The target was an ankyrin domain protein, a fold built from repeated pairs of helices joined by loops. Its binding site spanned both helices and loops, mixing tyrosines and aliphatic side chains with charged patches. The binder was an antibody Fv. All structures and binding outcomes described here came from calculation, not from experiment.

Target sequence: MSRIQNNIKQGYTRDFIRAICNSDNDAVLEYLQNGVSATKEAMGTLPIIYAINHNNFGAILLLLKYGATLEKDYLEYGVKSNKEALEFLTILLK

Starting design: VH: QVQLQQSGPRLVRPSQTLSLTCAISGDSVRNLNYLWSWIRQSPSRGLEWLGRTYLVSTVSNYYAVSVKSRITVNPDTSRNQFTLQLNSVTPEDTALYYCARGAPVEGPKWYFDYWGQGTLVTVSS VL: QSALTQPASVSGSPGQSITISCTGTSSEVGDLEDVSWYQQHPDKAPKVLLYDVSKRPSGVSSRFSGSKSGNTASLTISGLQAEDQADYHCSSLTENLRWVFGGGTKLTVL

Predicted starting complex, target first:
Amino acid sequence: MSRIQNNIKQGYTRDFIRAICNSDNDAVLEYLQNGVSATKEAMGTLPIIYAINHNNFGAILLLLKYGATLEKDYLEYGVKSNKEALEFLTILLK
Amino acid sequence: QVQLQQSGPRLVRPSQTLSLTCAISGDSVRNLNYLWSWIRQSPSRGLEWLGRTYLVSTVSNYYAVSVKSRITVNPDTSRNQFTLQLNSVTPEDTALYYCARGAPVEGPKWYFDYWGQGTLVTVSS
Amino acid sequence: QSALTQPASVSGSPGQSITISCTGTSSEVGDLEDVSWYQQHPDKAPKVLLYDVSKRPSGVSSRFSGSKSGNTASLTISGLQAEDQADYHCSSLTENLRWVFGGGTKLTVL
């Protein structure tokens, strides 16, 4: 049993969020494929907000594939001070 | 510059509800990058985190186990503030109450970068 | 007791270095990878000194430094000054999305 499969069995959401924050998108994908929620708050905020704040654009796309949504408030209240993420999301939402 | 300004009564009788307000300037309670918390301090327990509110699509709240049955923290977007309500208070709830902004760090990490000025609330007959 | 333990008091003389410890006593706090430190003068709100173990916000003197080893985080104040006399608190976020604070340490500058 892989470390990721064992962490999911133990319910460790911290490691999923660390994978997002560290741009370990192979691990992010494995967590999502094994049923970790793309939409549930973990470690303080939503997984997609962590991906946005760490400029992990691959994880943004993975989270969207697995059911996360981008809300219009993310442009106004979520990423206004982060130029790179704002540009990415503006293109993505067009 | 972000500032947190507290208001509310300083004397509350046992069994009543303690209500405090934290007004935010220089930022928005709707800012998705920050958490909005209440923390209290007493000589016997030191600093004690009580709970926080986070406004994403809907209000998302977490509370300390010790108070979760009695506490409500609510954002108020129209006034750009958030409130604390603590029901059924006893003298053990006498403390200095602070509001604070939880700021993000690289990784799933947080710290309190701005604090309100503090409100000493006495619960006494 | 708190999931974070600090000594109740420490003291030092001007110019000395002192260290304040913060030790995790529960699996909820893990290895203190996110510990933050707050300075509190009498009758004032706490003010962040360090976050993410060792990072200083703008305006905080480099005399304040932080480290961790295992489940113990440390705040070191070098070149101790009279205005460093204050209470110092550590904090960490648990997996249950709850913050915990240490009991606080009173620093006396003699």

Binder residues are marked HC (heavy chain) or LC (light chain), and unmarked residues belong to the target. Numbering is sequential along each chain. Each step modified the template, meaning the best design up to that point.

## Step 1: HC L35->N

HC L35, in CDR-H1, rested against the target's loop residue G44. Its replacement by asparagine was predicted to be harmless but no improvement, and was not kept. The asparagine only grazed G44, suggesting that this packing contributed little.

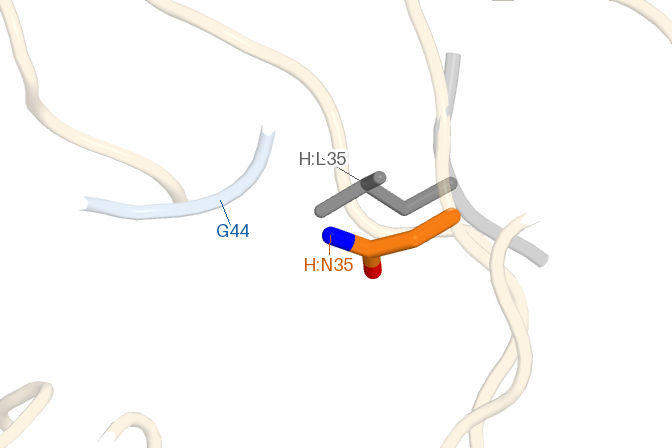
HC L35->N beside G44, with the old side chain gray, the new one orange and the target blue. The close-ups each come from a single predicted structure, whose polar contacts are dashed; the discussion ignores those that don't recur across predictions.

## Step 2: HC Y54->F

HC Y54, in CDR-H2, lay against T45 and hydrogen-bonded to it. Phenylalanine was expected to reduce affinity sharply, so tyrosine stayed. The variant could not be placed reliably, but a bulky ring with no polar group probably made a poor neighbor for T45.

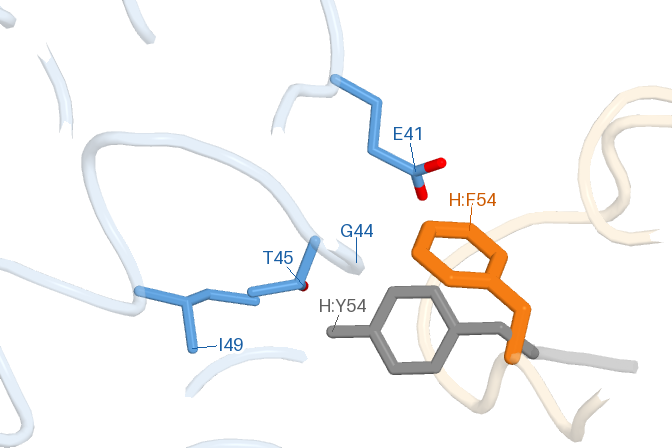
HC Y54->F with target E41, G44, T45 and I49.

## Step 3: HC N33->L and LC E95->L

HC N33, in CDR-H1, hydrogen-bonded to N53 and the G78 backbone, while LC E95, in CDR-L3, formed a salt bridge with R14. The double leucine variant was a far poorer predicted binder and was dropped. Its pose was uncertain. Leucine can supply neither polar interaction, although the cost could not be divided between the positions.

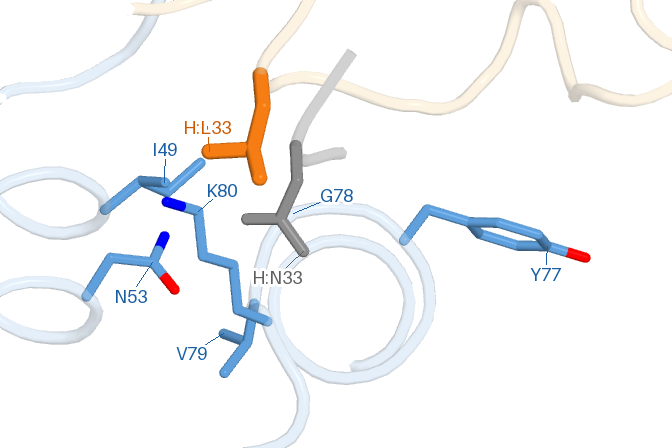
HC N33->L near target N53, Y77 and G78.

## Step 4: LC E95->V

LC E95, the charged partner of R14, was changed on its own to valine. This was predicted to be very harmful, and the template stood. No dependable complex emerged; this particular template may have relied on the salt bridge to hold its light chain in place.

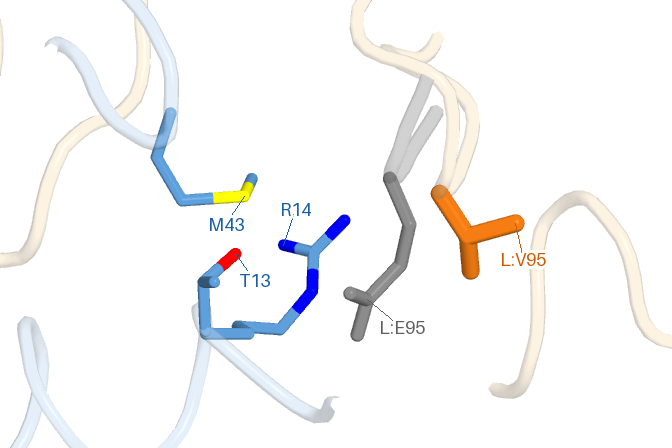
LC E95->V, laid onto the template's pose, with target T13, R14 and M43.

## Step 5: HC L32->S and HC E106->Y

HC L32, in CDR-H1, nestled against Y74, Y77 and G78, with a backbone hydrogen bond to Y77. HC E106, in CDR-H3, only brushed target H54. Serine and tyrosine together were expected to hurt binding and were rejected. The model gave no trustworthy contacts. Lost hydrophobic packing was a plausible cause, but so was the added tyrosine.

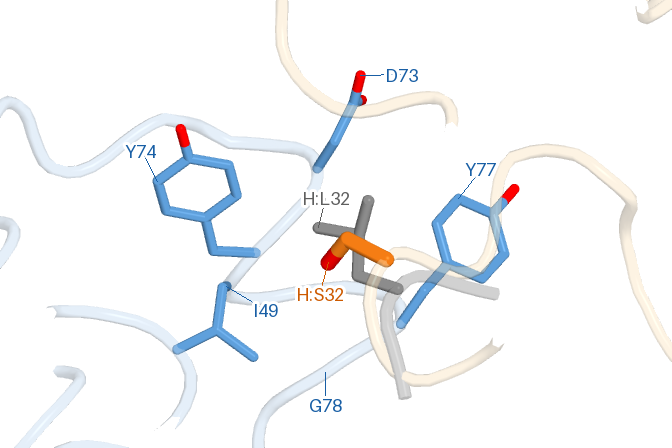
HC L32->S near target Y74, Y77 and G78.

## Step 6: HC L32->I

The same leucine, lying against Y74, Y77 and G78, was exchanged for its isomer. The replacement was predicted to boost binding and entered the template. Isoleucine kept the backbone bond to Y77 and packed against I49 as well as Y74 and G78, while HC L35 drew away from G44. Branching nearer the backbone apparently fitted this hydrophobic patch better.

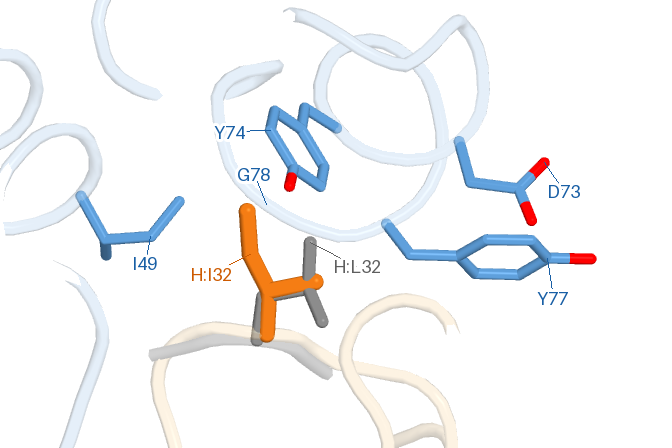
HC L32->I among target I49, Y74, Y77 and G78.

## Step 7: HC P108->Q

HC P108, in CDR-H3, sat against I17, R18, M43 and Y50. Glutamine was predicted to diminish binding greatly, and proline was retained. With no reliable pose, the cause remained unclear, but a flexible polar chain may have spoiled both the packing and the loop's shape.

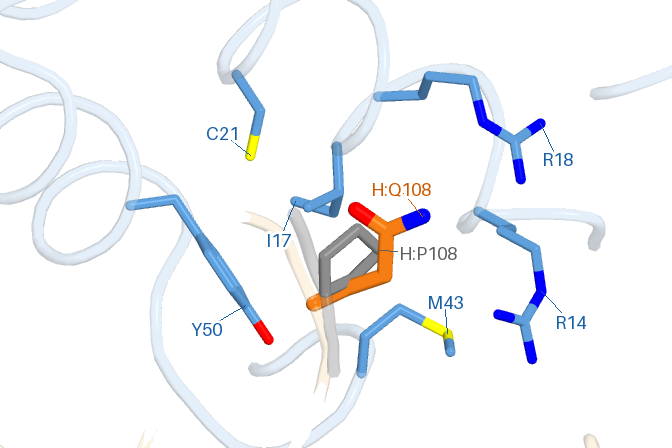
HC P108->Q near target I17, R18, M43 and Y50.

## Step 8: HC K109->A

HC K109, also in CDR-H3, had no lasting contact with the target. Alanine was expected to help and was carried forward. It made no steady contact either, but HC W110 gained a hydrogen bond to Y50, and LC E33 and LC D34 settled against R14. The LC E95 salt bridge and a backbone bond from HC G107 to target H54 were lost. The benefit was presumably indirect, perhaps through a repositioned loop.

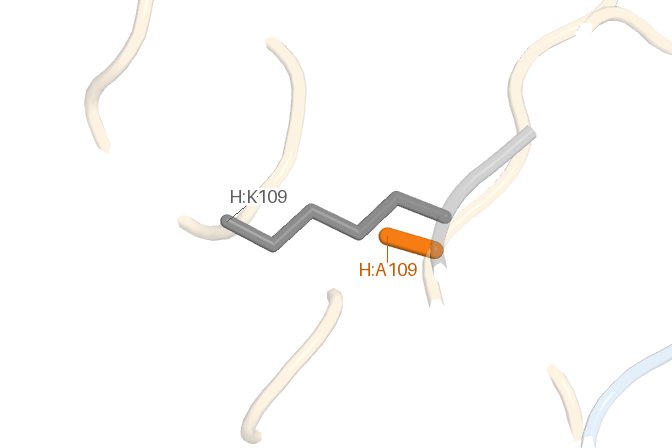
HC K109->A, with no target residue near enough to draw.

## Step 9: HC Y54->F and HC W110->A

HC Y54 hydrogen-bonded to T45, while HC W110, in CDR-H3, covered G44 and T45 and bonded to Y50 and the M43 backbone. Replacing them with phenylalanine and alanine was predicted to be severely harmful, and neither was kept. Phenylalanine touched E41 and T45 without a hydrogen bond, and alanine lost the tryptophan's contacts. New contacts elsewhere evidently did not compensate. Since HC Y54->F had been costly alone, the tryptophan's share was unresolved.

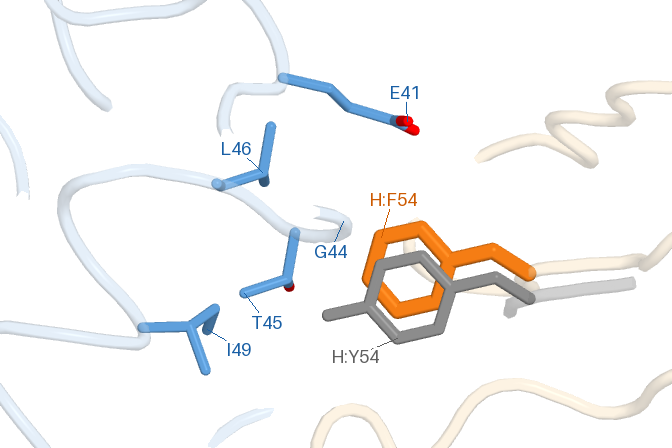
HC Y54->F beside target E41, G44, T45 and L46.

## Step 10: HC Y34->K and HC Y54->H

HC Y34, in CDR-H1, made no stable target contact, whereas HC Y54 engaged T45. With lysine and histidine in their places, the variant was a better predicted binder and became the template. Histidine preserved the packing and hydrogen bond at T45, as a polar ring can, while lysine found no steady partner. HC R52 gained a bond to the G44 backbone, and HC G107 regained its bond to target H54. Either replacement could have been responsible.

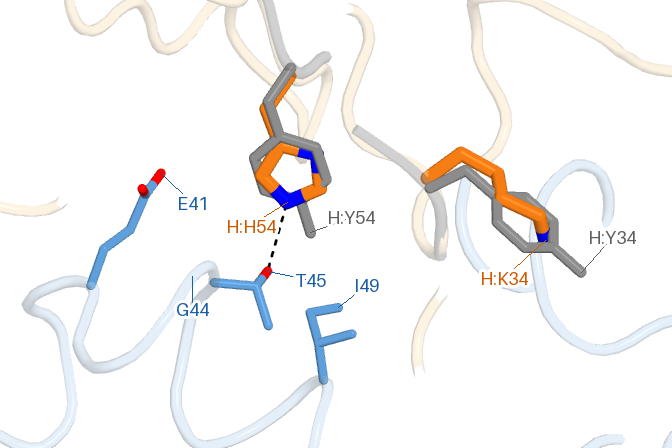
HC Y54->H and HC Y34->K with target E41, G44, T45 and I49.

## Step 11: HC S57->H and HC P104->W

HC S57, in CDR-H2, touched E71, and HC P104, in CDR-H3, had no persistent contact. Histidine and tryptophan together were expected to enhance affinity, and both were adopted. Histidine packed against and hydrogen-bonded to E71 and D73, while tryptophan lay on N53 and target H54. The larger side chains probably extended the interface enough to outweigh the withdrawal of HC P108 from I17 and R18.

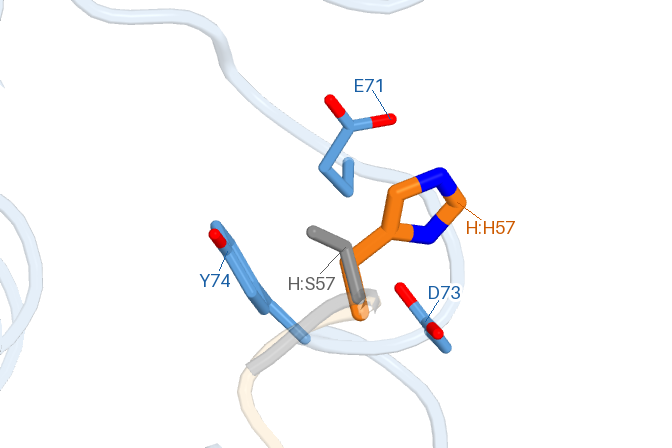
HC S57->H with target E71, D73 and Y74.

## Step 12: LC E95->I

In this template, LC E95 lay against R14 and again formed a salt bridge with it. Isolumine-free comparison aside, isoleucine was predicted to be harmless, with no gain, so glutamate remained. The new side chain scarcely reached R14. The contrast with valine in step 4 suggested that the interface now depended less on this charge pair.

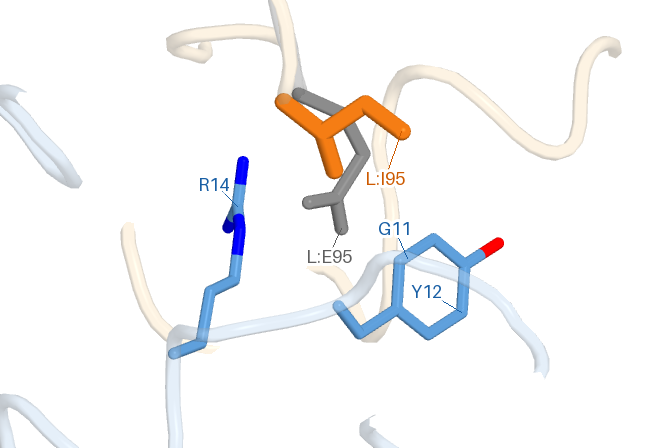
LC E95->I near target G11, Y12 and R14.

## Step 13: HC H57->K

HC H57 hydrogen-bonded to both E71 and D73. Lysine was expected to reduce affinity and was set aside. It bonded to T69 and still touched E71, but formed no salt bridge with either acid. The placement of polar atoms seemed to matter more than positive charge.

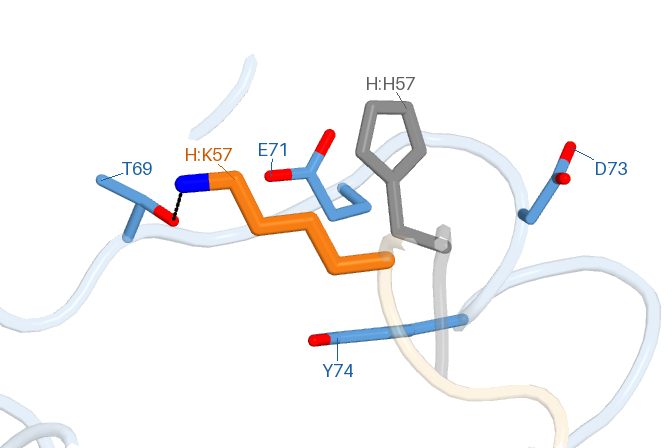
HC H57->K with target T69, E71 and D73.

## Step 14: HC I32->T and HC S60->D

HC I32 occupied the patch formed by I49, Y74, Y77 and G78, and HC S60, in CDR-H2, hydrogen-bonded to E41. Threonine and aspartate gave a much poorer predicted binder, leaving the template unchanged. Threonine retained packing only with Y74 and made a backbone bond to T45, which HC H54 released. Aspartate lost contact with E41. Reduced hydrophobic burial and repulsion between acids could both have contributed.

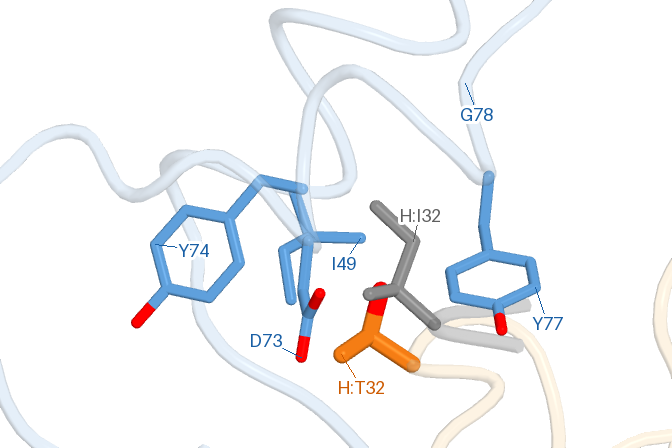
HC I32->T among target I49, Y74, Y77 and G78.

## Step 15: HC H54->S and LC E95->W

HC H54 bonded to T45, and LC E95 paired with R14. Serine and tryptophan together were predicted to leave binding about the same and were not adopted. Serine left T45 and merely skimmed E41, while tryptophan spread across N7, Q10, G11 and R14. HC V56 gained packing with I49 and Y74, and LC D31 formed a salt bridge with R14. Gains may have balanced losses.

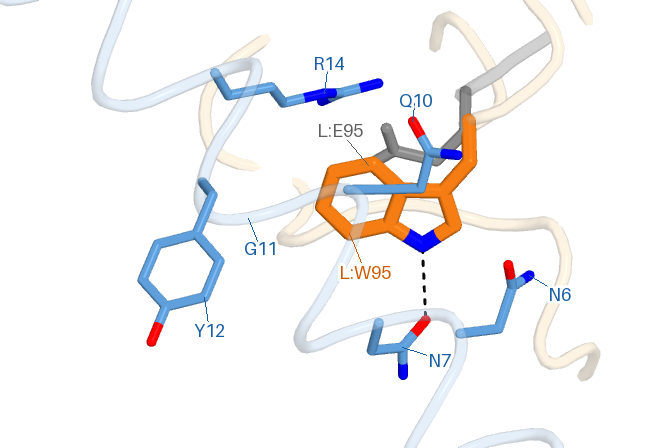
LC E95->W near target N7, Q10, G11 and R14.

## Step 16: HC L35->N

By now HC L35 made only glancing contact with G44. Asparagine was again predicted to be harmless without helping, and leucine stayed. The contact remained marginal, consistent with a minor role for this position.

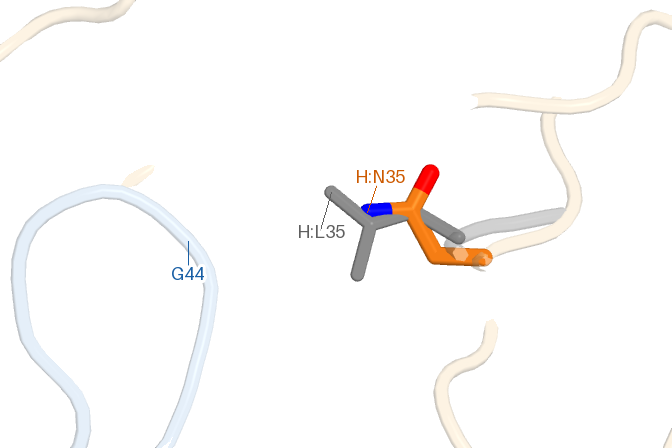
HC L35->N next to target G44.

## Step 17: HC W104->S and HC W110->S

HC W104 rested on N53 and target H54, and HC W110 engaged M43, G44, T45 and Y50. Changing both to serine was expected to hurt badly, so the tryptophans were kept. Neither serine held a steady contact, and HC G107 lost its bond to target H54. Serine was probably too small to replace the broad indole rings, though their separate contributions were unknown.

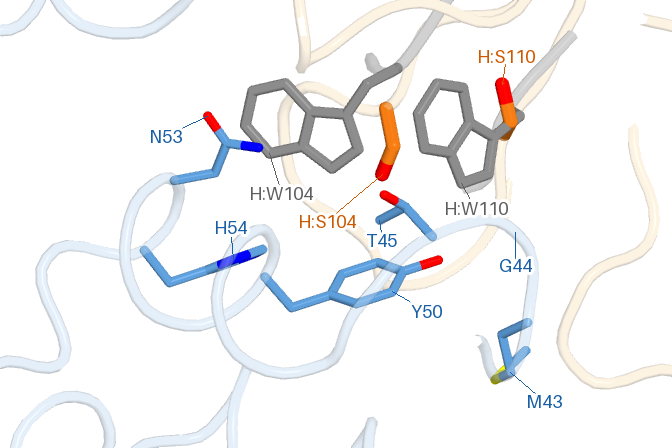
HC W110->S and HC W104->S with target M43, G44, T45, Y50, N53 and H54.

## Step 18: HC H57->L

HC H57, which spanned E71 and D73, was replaced by leucine. This was predicted to diminish binding, and histidine remained. Leucine touched E71 but bonded to neither acid, and HC R30 lost its hydrogen bond to Y77. Similar bulk without polar atoms was apparently insufficient for this acidic patch.

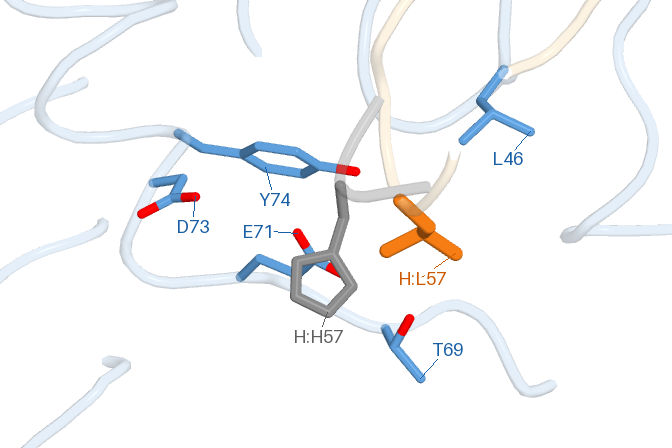
HC H57->L near target E71, D73 and Y74.

## The resulting design

The best design was that of step 11, a far better predicted binder than the start. It carried HC L32->I, HC Y34->K, HC Y54->H, HC S57->H, HC P104->W and HC K109->A.

Final design: VH: QVQLQQSGPRLVRPSQTLSLTCAISGDSVRNINKLWSWIRQSPSRGLEWLGRTHLVHTVSNYYAVSVKSRITVNPDTSRNQFTLQLNSVTPEDTALYYCARGAWVEGPAWYFDYWGQGTLVTVSS VL: QSALTQPASVSGSPGQSITISCTGTSSEVGDLEDVSWYQQHPDKAPKVLLYDVSKRPSGVSSRFSGSKSGNTASLTISGLQAEDQADYHCSSLTENLRWVFGGGTKLTVL

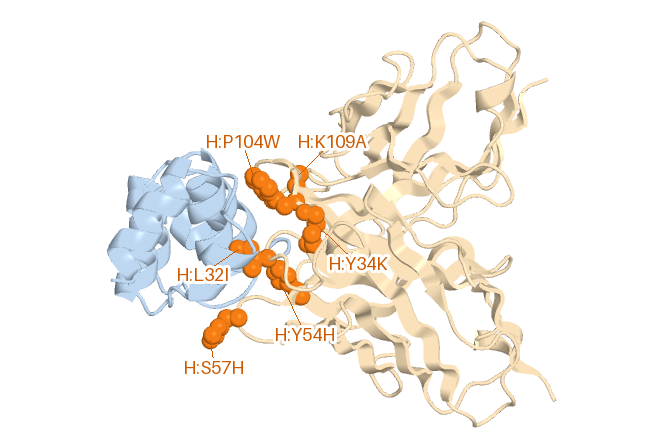
The final complex, with the target pale blue, the binder pale orange and side chains that differ from the start as orange spheres.

The heavy chain carried most of the modelled interface. The predictions favored isoleucine at HC 32 against I49, Y74 and Y77, proline at HC 108 beside M43, and histidine at HC 57 for hydrogen bonding to E71 and D73. They also favored alanine over lysine at HC 109, just outside the contact surface. Tryptophans at HC 104 and HC 110, asparagine at HC 33 and serine at HC 60 were supported only by combined replacements. At HC 54, a polar ring suited T45, although serine was tolerated alongside LC W95.

Complementary charges surrounded these contacts: HC R30 met D73, HC R52 met E41, and light-chain acids faced R14 and R18, with LC E95 replaceable in the later template. The predictions argued against phenylalanine at HC 54, lysine or leucine at HC 57 and glutamine at HC 108. Less directly, they disfavored small polar residues at HC 32, an acid facing E41, and stripping CDR-H3 of its tryptophans.